# Antibody variants against a polymerase beta nucleotidyltransferase domain

The target was a polymerase beta nucleotidyltransferase domain-containing protein from the Patescibacteria group.

Target sequence: MKSTDIIIEQLKKTKPQAIILFGSAARGEMGKDSDFDLLVIQETKKDYFDRVREVRAEIRANVPLDIIVLTPKEARELPKKNSFFAQILKEGKLLYGRI

Starting antibody Fv, numbered sequentially along each chain: VH: EVQLVESGGGLVQPGGSLRLSCAASGFTLRDYEMNWVRQAPGKGLEWVGEIDHGDGDDTTHYAESVKGRFTISRDDSKNSLYLQMNSLKTEDTAVYYCARFDSLPADDDNPDDNMEPWGQGTTVTVSS VL: DIVMTQTPLSLSVTPGQPASISCKSSQSLRLYKNIYSLNWVLQKPGQSPQRLIYEASKRDSGVPDRFSGSGSGTDFTLKISRVEAEDVGVYYCMQLERGVTFGQGTKLEIK

In silico complex, binder last:
Amino acid sequence: MKSTDIIIEQLKKTKPQAIILFGSAARGEMGKDSDFDLLVIQETKKDYFDRVREVRAEIRANVPLDIIVLTPKEARELPKKNSFFAQILKEGKLLYGRI
Amino acid sequence: EVQLVESGGGLVQPGGSLRLSCAASGFTLRDYEMNWVRQAPGKGLEWVGEIDHGDGDDTTHYAESVKGRFTISRDDSKNSLYLQMNSLKTEDTAVYYCARFDSLPADDDNPDDNMEPWGQGTTVTVSS
Amino acid sequence: DIVMTQTPLSLSVTPGQPASISCKSSQSLRLYKNIYSLNWVLQKPGQSPQRLIYEASKRDSGVPDRFSGSGSGTDFTLKISRVEAEDVGVYYCMQLERGVTFGQGTKLEIK
């Protein structure tokens, strides 16, 4: 079972709408010390810091991870206003759910 | 040139009310998250609150010390931000600044979005 | 609530000498990878605050290269390699992840 499959199964406990792989792994550019970059889209009223903490608490895989958590509204709106988020959605590969 | 200019400060008695204004020029205020920060005499900076950009979500957040007493709003036609202060206390005596903070990752394609303009401040004195 | 703790609260520095200010947050300020919601602002006497450093380590436009920011997670440092007379003022770290919180400020004076 791939490390991404394990991570996806663990993340389902937070009831995400979508999980998107981005960054070097999505571009096929992983090095030995590269991390997995994940965008998790889920409904929440929590502060960003609490969202990420909650999501990371469900992961028990021994891989380096960088995680961004956005609400569905933020995932629609931020890419229109900020090229960092636009690039994530442009290069991202959907691993679970739907945008 | 990007500028923020506060006004409306003055002397007010405890329990009174005061409305501060912040006029923005050089940018469209509703496109950005806007903040109020205050500084009591001889003290450090204290965040008062924020209003989100106006894409249909004028959500506001406040520091606990002012929640329920202060209200942030904006008027798009005047490109202005407001702070309505009610039930004022002597502890609210401060210089009040408006500021544009950017909590998003820096955007190389939109360098003007990465500015952090501050106004010059307006003084509020709450005293008997 | 994220608490920002600065040390020292006061510095007195001979011109030309280095200065270092520490800022510690009660929680990680990591937004993503090496992007931290941590800015440094300077308030010169009689002036409004002005940003020096954003994202922990990036200098704002027009800020001299003698200013540098570093750190990660919860521990951040502002360094001035050679203090000049115009550097006098109060330095604040600030977090922007969960509302906005300022450190207590560090007053820099010239000996």

All structures and binding effects described here were computed, not measured.

## Design 1: heavy-chain P105R

In the starting baseline, heavy-chain P105 in CDR-H3 rested against target F84 and F85, and its backbone hydrogen-bonded to target N82. In the P105R variant, predicted recognition of the target was far poorer. The complex could not be modelled reliably, but a long, charged side chain is plausibly a poor substitute for a rigid ring on an aromatic surface.

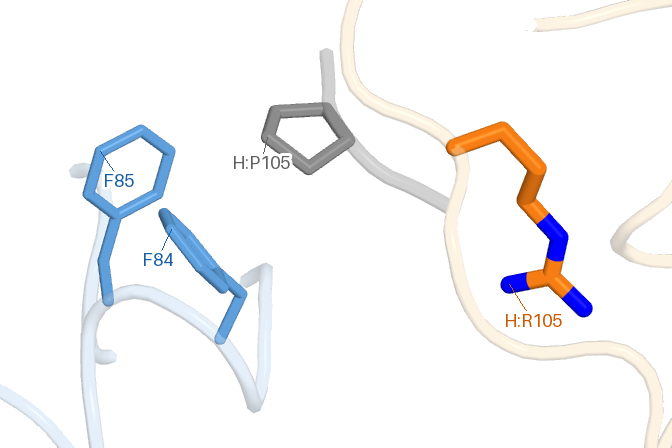
Heavy-chain P105R laid onto the earlier design's pose, with the old side chain gray, the new one orange and target F84 and F85 blue. In every panel, a dashed line is a polar contact in that particular model; some don't hold up in repeat predictions, and the text doesn't count them.

## Design 2: light-chain Y32I

Light-chain Y32 in CDR-L1 lay against target F22, D37, D66, I68 and F84 and hydrogen-bonded to D37. What Y32I produced was weaker predicted binding. No dependable placement emerged, so it is only an inference that this baseline relied on tyrosine's reach or hydroxyl.

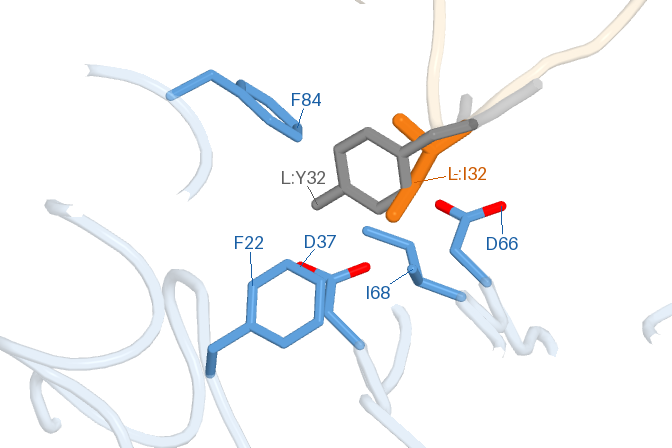
Light-chain Y32I with target F22, D37, D66, I68 and F84.

## Design 3: light-chain E97Q

Light-chain E97 in CDR-L3 leaned on target F49. The computed consequence of E97Q was weakened binding. Glutamine removes the charge at nearly the same size, but without a trustworthy structure the reason for the loss stayed unclear.

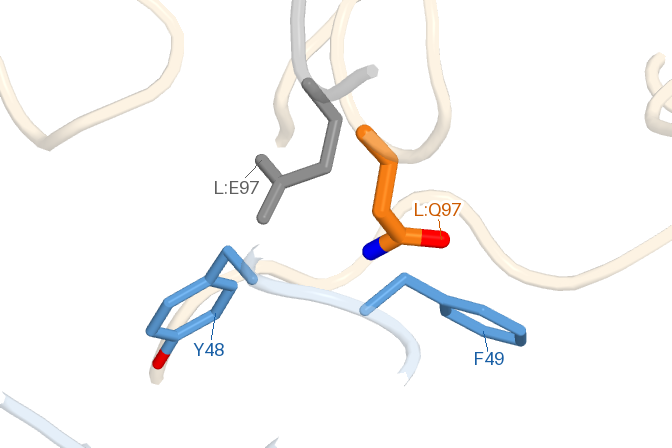
Light-chain E97Q with target Y48 and F49.

## Design 4: light-chain S28L

Light-chain S28 in CDR-L1 only grazed target F49. Once S28L was made, the predicted interaction was severely undermined, and the starting design remained the baseline. The new contacts were uncertain. Leucine may have crowded the site or disturbed the loop, which can happen even at a position that makes little contact.

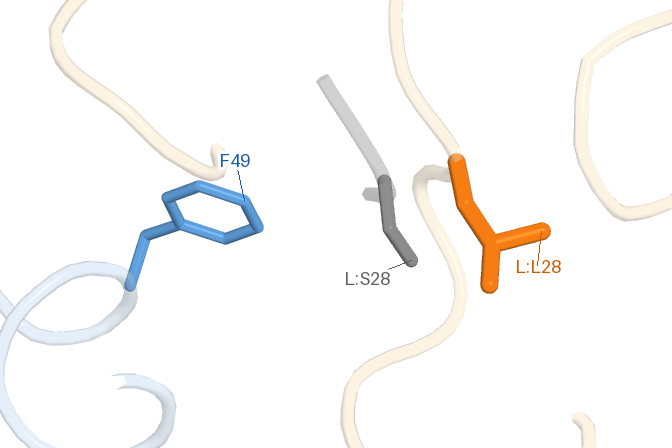
Light-chain S28L with target F49.

## Design 5: heavy-chain L104W

Heavy-chain L104 in CDR-H3 touched target L78. L104W yielded a binder predicted to grip the target more firmly, and it became the baseline.

Tryptophan kept the contact with target L78 and also reached Y48, L70, E74 and F85. Its broad ring probably covered a largely hydrophobic patch that leucine only partly filled. The backbone of heavy-chain D31 also gained a hydrogen bond to target K81.

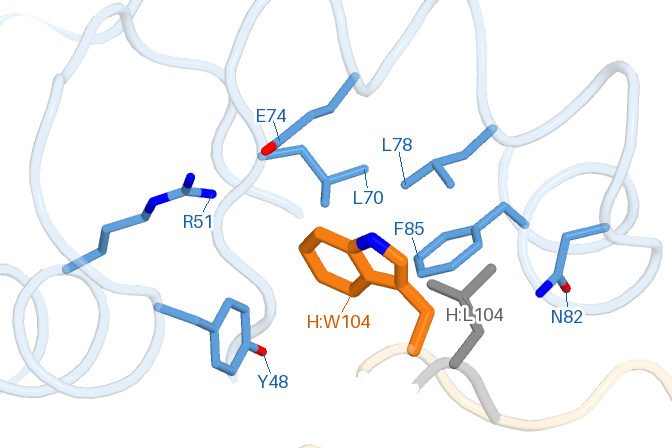
Heavy-chain L104W with target Y48, L70, E74, L78 and F85.

## Design 6: light-chain E97G

This replacement removed the light-chain E97 side chain that lay against target F49. For the E97G variant, predicted affinity rose, and the replacement was carried forward.

The glycine formed backbone-to-backbone hydrogen bonds with target Y48 and F49, probably because its small size and flexibility let the main chains approach. That apparently outweighed several costs. Heavy-chain W104 lost target L70 and E74, heavy-chain P105 lost target F84, and heavy-chain D31, E50 and D52 came near the like charges of target E77, D47 and E74, respectively.

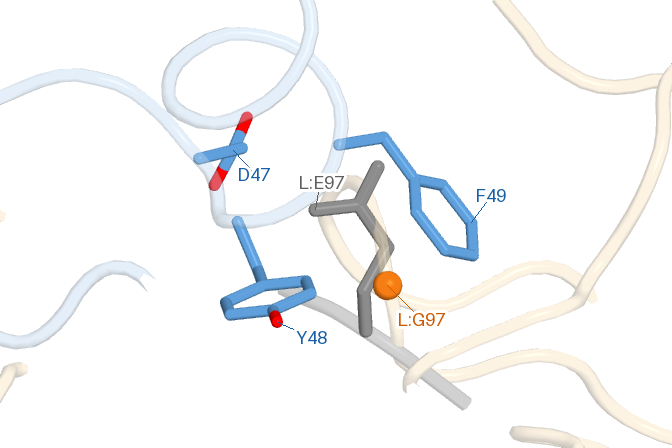
Light-chain E97G with target D47, Y48 and F49.

## Design 7: heavy-chain D31K

Heavy-chain D31 in CDR-H1 sat near the acidic target E77, with its backbone bonded to target K81. In the D31K variant, predicted recognition was essentially intact, and the baseline stayed. Lysine made no lasting contact, so any relief from repulsion may have been offset by the lost hydrogen bond.

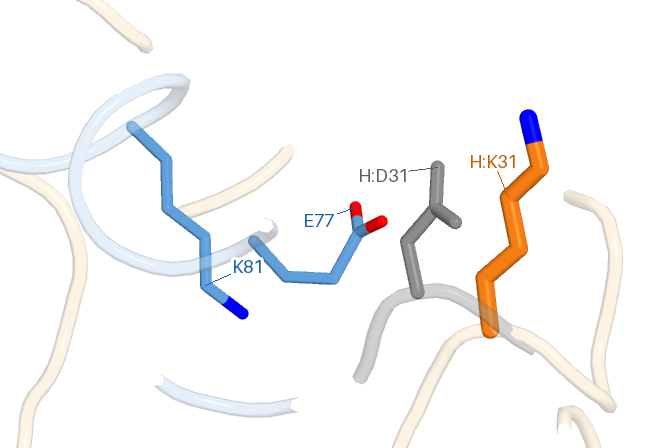
Heavy-chain D31K with target E77 and K81.

## Design 8: light-chain Y32T

Light-chain Y32 still bonded to target D37 and touched F22, D66, I68 and F84. Y32T produced weaker modelled binding, so tyrosine stayed.

Threonine hydrogen-bonded to target D66 and kept I68 and F84, but no longer reached F22 or D37. A small polar side chain probably filled this partly hydrophobic site less well. Heavy-chain W104 and P105 regained the contacts lost in design 6, evidently without making up the difference.

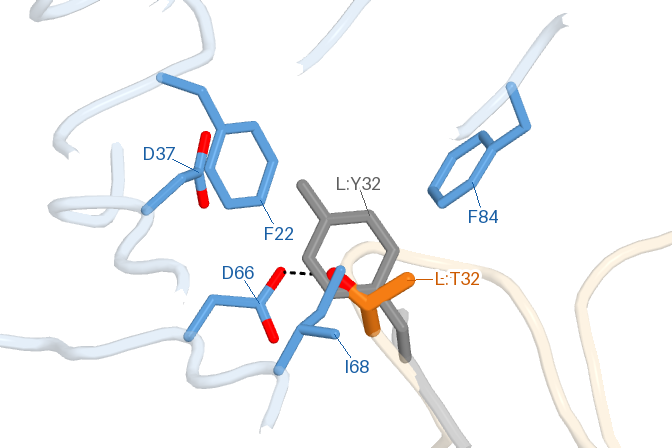
Light-chain Y32T with target F22, D37, D66, I68 and F84.

## Design 9: heavy-chain D107E

Heavy-chain D107 in CDR-H3 sat against target S83, hydrogen-bonding to its side chain and backbone. The predicted consequence of D107E was roughly preserved binding, and the baseline was unchanged. The longer acid gave up those contacts and showed a main-chain hydrogen bond with target K81, suggesting that the bonds to S83 were dispensable here.

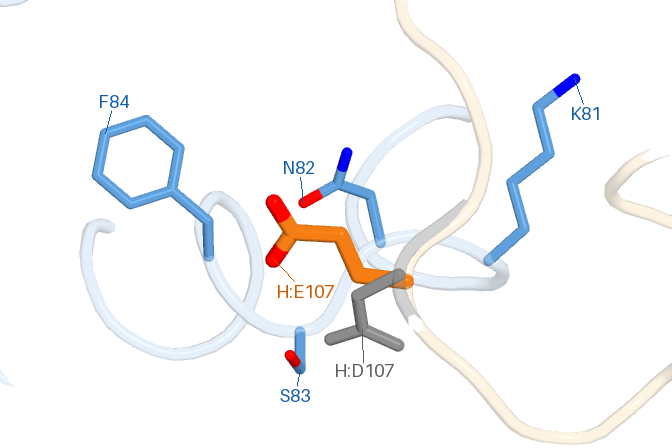
Heavy-chain D107E with target K81, N82, S83 and F84.

## Design 10: light-chain G97R

Light-chain G97 paired with the backbone of target Y48 and F49. Once G97R was made, the modelled interaction was badly undermined, so glycine stayed.

Arginine touched both residues but lost the backbone hydrogen bonds, the likely cause of the drop. Neither a new salt bridge from heavy-chain D55 to target K73 nor the separation of several acidic pairs compensated.

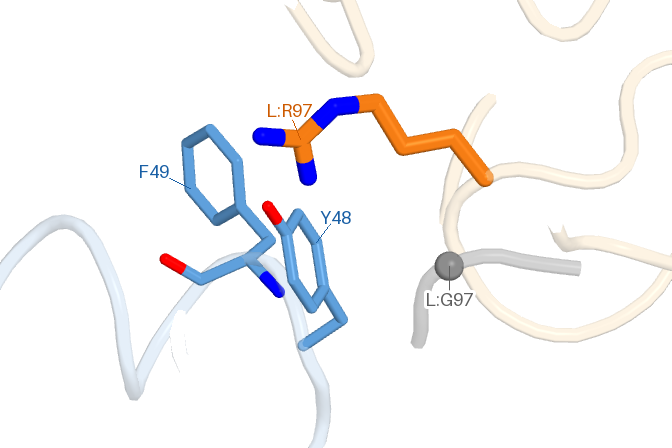
Light-chain G97R with target Y48 and F49.

## Design 11: heavy-chain S103L

Heavy-chain S103 in CDR-H3 had no consistent contact with the target. S103L yielded a binder expected to grip more firmly than the baseline, and it was carried forward.

Leucine settled against target Y48, probably burying more of that aromatic ring. Other shifts may have contributed: heavy-chain D31 left target E77 and formed a salt bridge with K73, and heavy-chain H53 hydrogen-bonded to target E74. Against that, heavy-chain R30 approached the like-charged target K73, and light-chain L31 lost its backbone bond to target Y48.

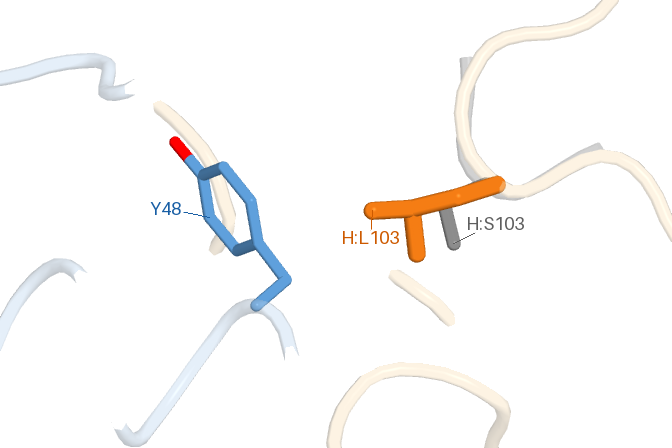
Heavy-chain S103L with target Y48.

## Design 12: heavy-chain G54Y

The backbone of heavy-chain G54 in CDR-H2 hydrogen-bonded to target K73. For the G54Y variant, computed affinity stayed about level, and the baseline was kept. Tyrosine merely brushed target K45, while the K73 bond and the contacts of heavy-chain H53 with target E74 disappeared. Those interactions may have contributed little.

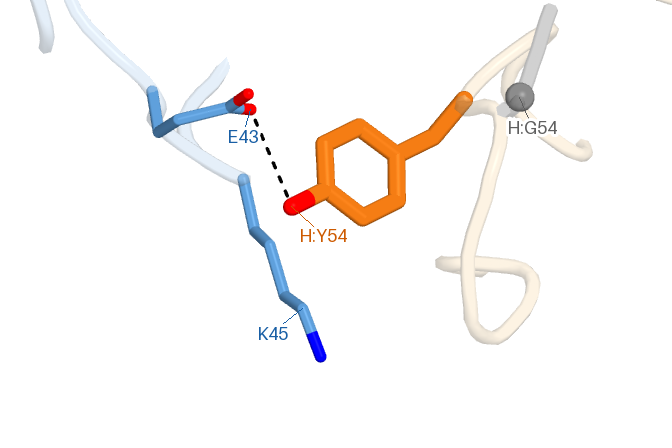
Heavy-chain G54Y with target E43 and K45.

## Design 13: light-chain Y32I

In the current baseline, light-chain Y32 retained its bond to target D37 and its contacts with F22, D66, I68 and F84. In this Y32I variant, predicted recognition was essentially intact, though the replacement was not adopted.

Isoleucine touched target D66, I68 and F84 but lost F22 and D37. The same replacement had hurt in design 2, so the intervening changes may have reduced reliance on tyrosine. Threonine was tested on another baseline, which prevents a direct comparison.

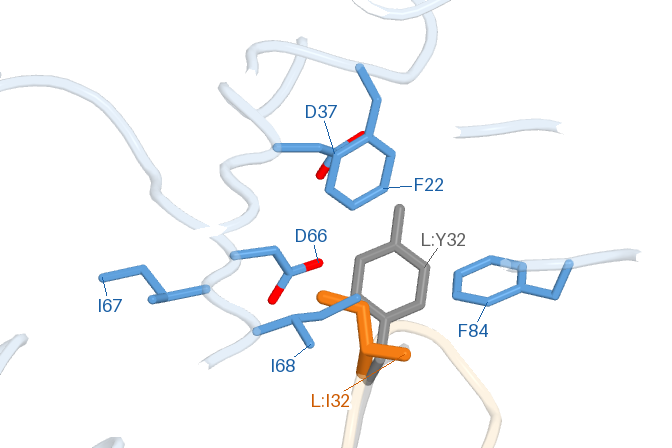
Light-chain Y32I with target F22, D37, D66, I67, I68 and F84.

## Design 14: light-chain G97W

Light-chain G97 still bonded to the backbone of target Y48 and F49. What G97W produced was far weaker predicted binding, and glycine stayed.

Tryptophan contacted target Y48, F49 and V52 and kept the backbone bond to F49, but lost the one to Y48. Heavy-chain H61 also lost its hold on target D47. As with arginine, bulk probably obstructed close backbone pairing.

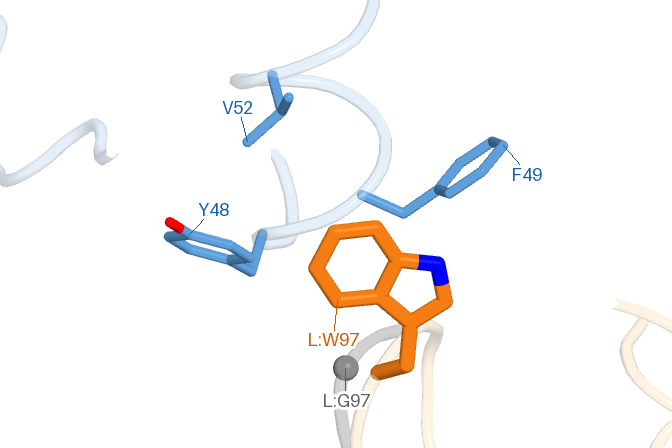
Light-chain G97W with target Y48, F49 and V52.

## Design 15: heavy-chain E50D

Heavy-chain E50 in CDR-H2 lay near the like-charged target D47. The computed consequence of E50D was roughly preserved binding, leaving the baseline in place. The shorter acid remained near target D47, so any repulsion presumably persisted. Heavy-chain H61 lost its hydrogen bond to that residue at little apparent cost.

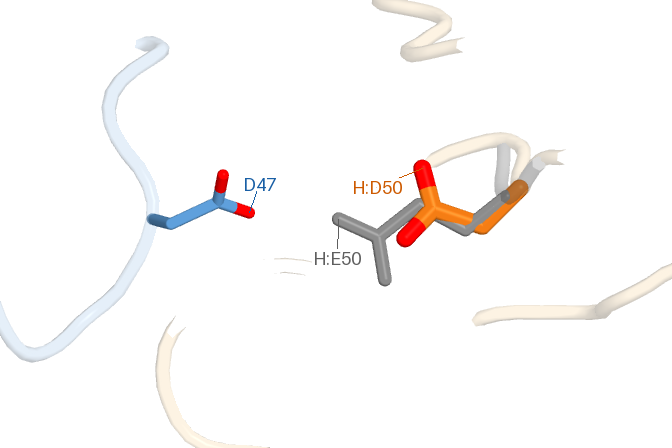
Heavy-chain E50D with target D47.

## The overall best design

Design 11, combining heavy-chain S103L/L104W with light-chain E97G, ranked best. It was predicted to bind far better than the start, with a confidently modelled interface.

Final sequence: VH: EVQLVESGGGLVQPGGSLRLSCAASGFTLRDYEMNWVRQAPGKGLEWVGEIDHGDGDDTTHYAESVKGRFTISRDDSKNSLYLQMNSLKTEDTAVYYCARFDLWPADDDNPDDNMEPWGQGTTVTVSS VL: DIVMTQTPLSLSVTPGQPASISCKSSQSLRLYKNIYSLNWVLQKPGQSPQRLIYEASKRDSGVPDRFSGSGSGTDFTLKISRVEAEDVGVYYCMQLGRGVTFGQGTKLEIK

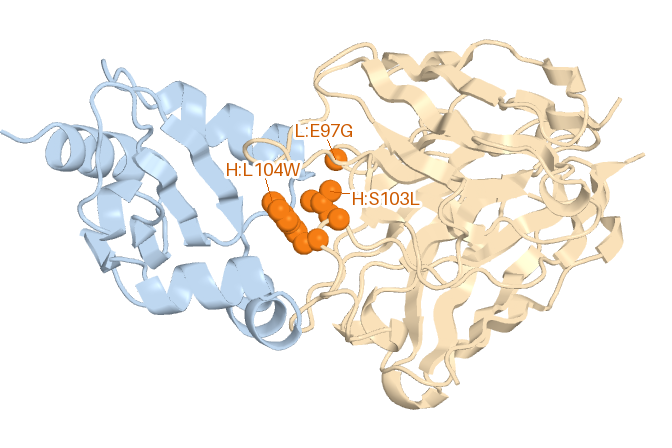
The final complex, with the target pale blue, the binder pale orange and side chains that differ from the start as orange spheres.

## What this target wants from a binder

The predictions favored hydrophobic side chains in CDR-H3: leucine at heavy-chain 103 against target Y48, and tryptophan at heavy-chain 104 across target Y48, I68, L78 and F85. At light-chain 97 they favored glycine, whose backbone paired with target Y48 and F49. Tyrosine was the most dependable choice at light-chain 32, where the target mixes acidic and hydrophobic residues, although isoleucine matched it in the best design.

The predictions argued most strongly against bulk at light-chain 97, leucine in place of light-chain S28, and arginine in place of heavy-chain P105. The replacements tried at heavy-chain 31, 50, 54 and 107 made little predicted difference.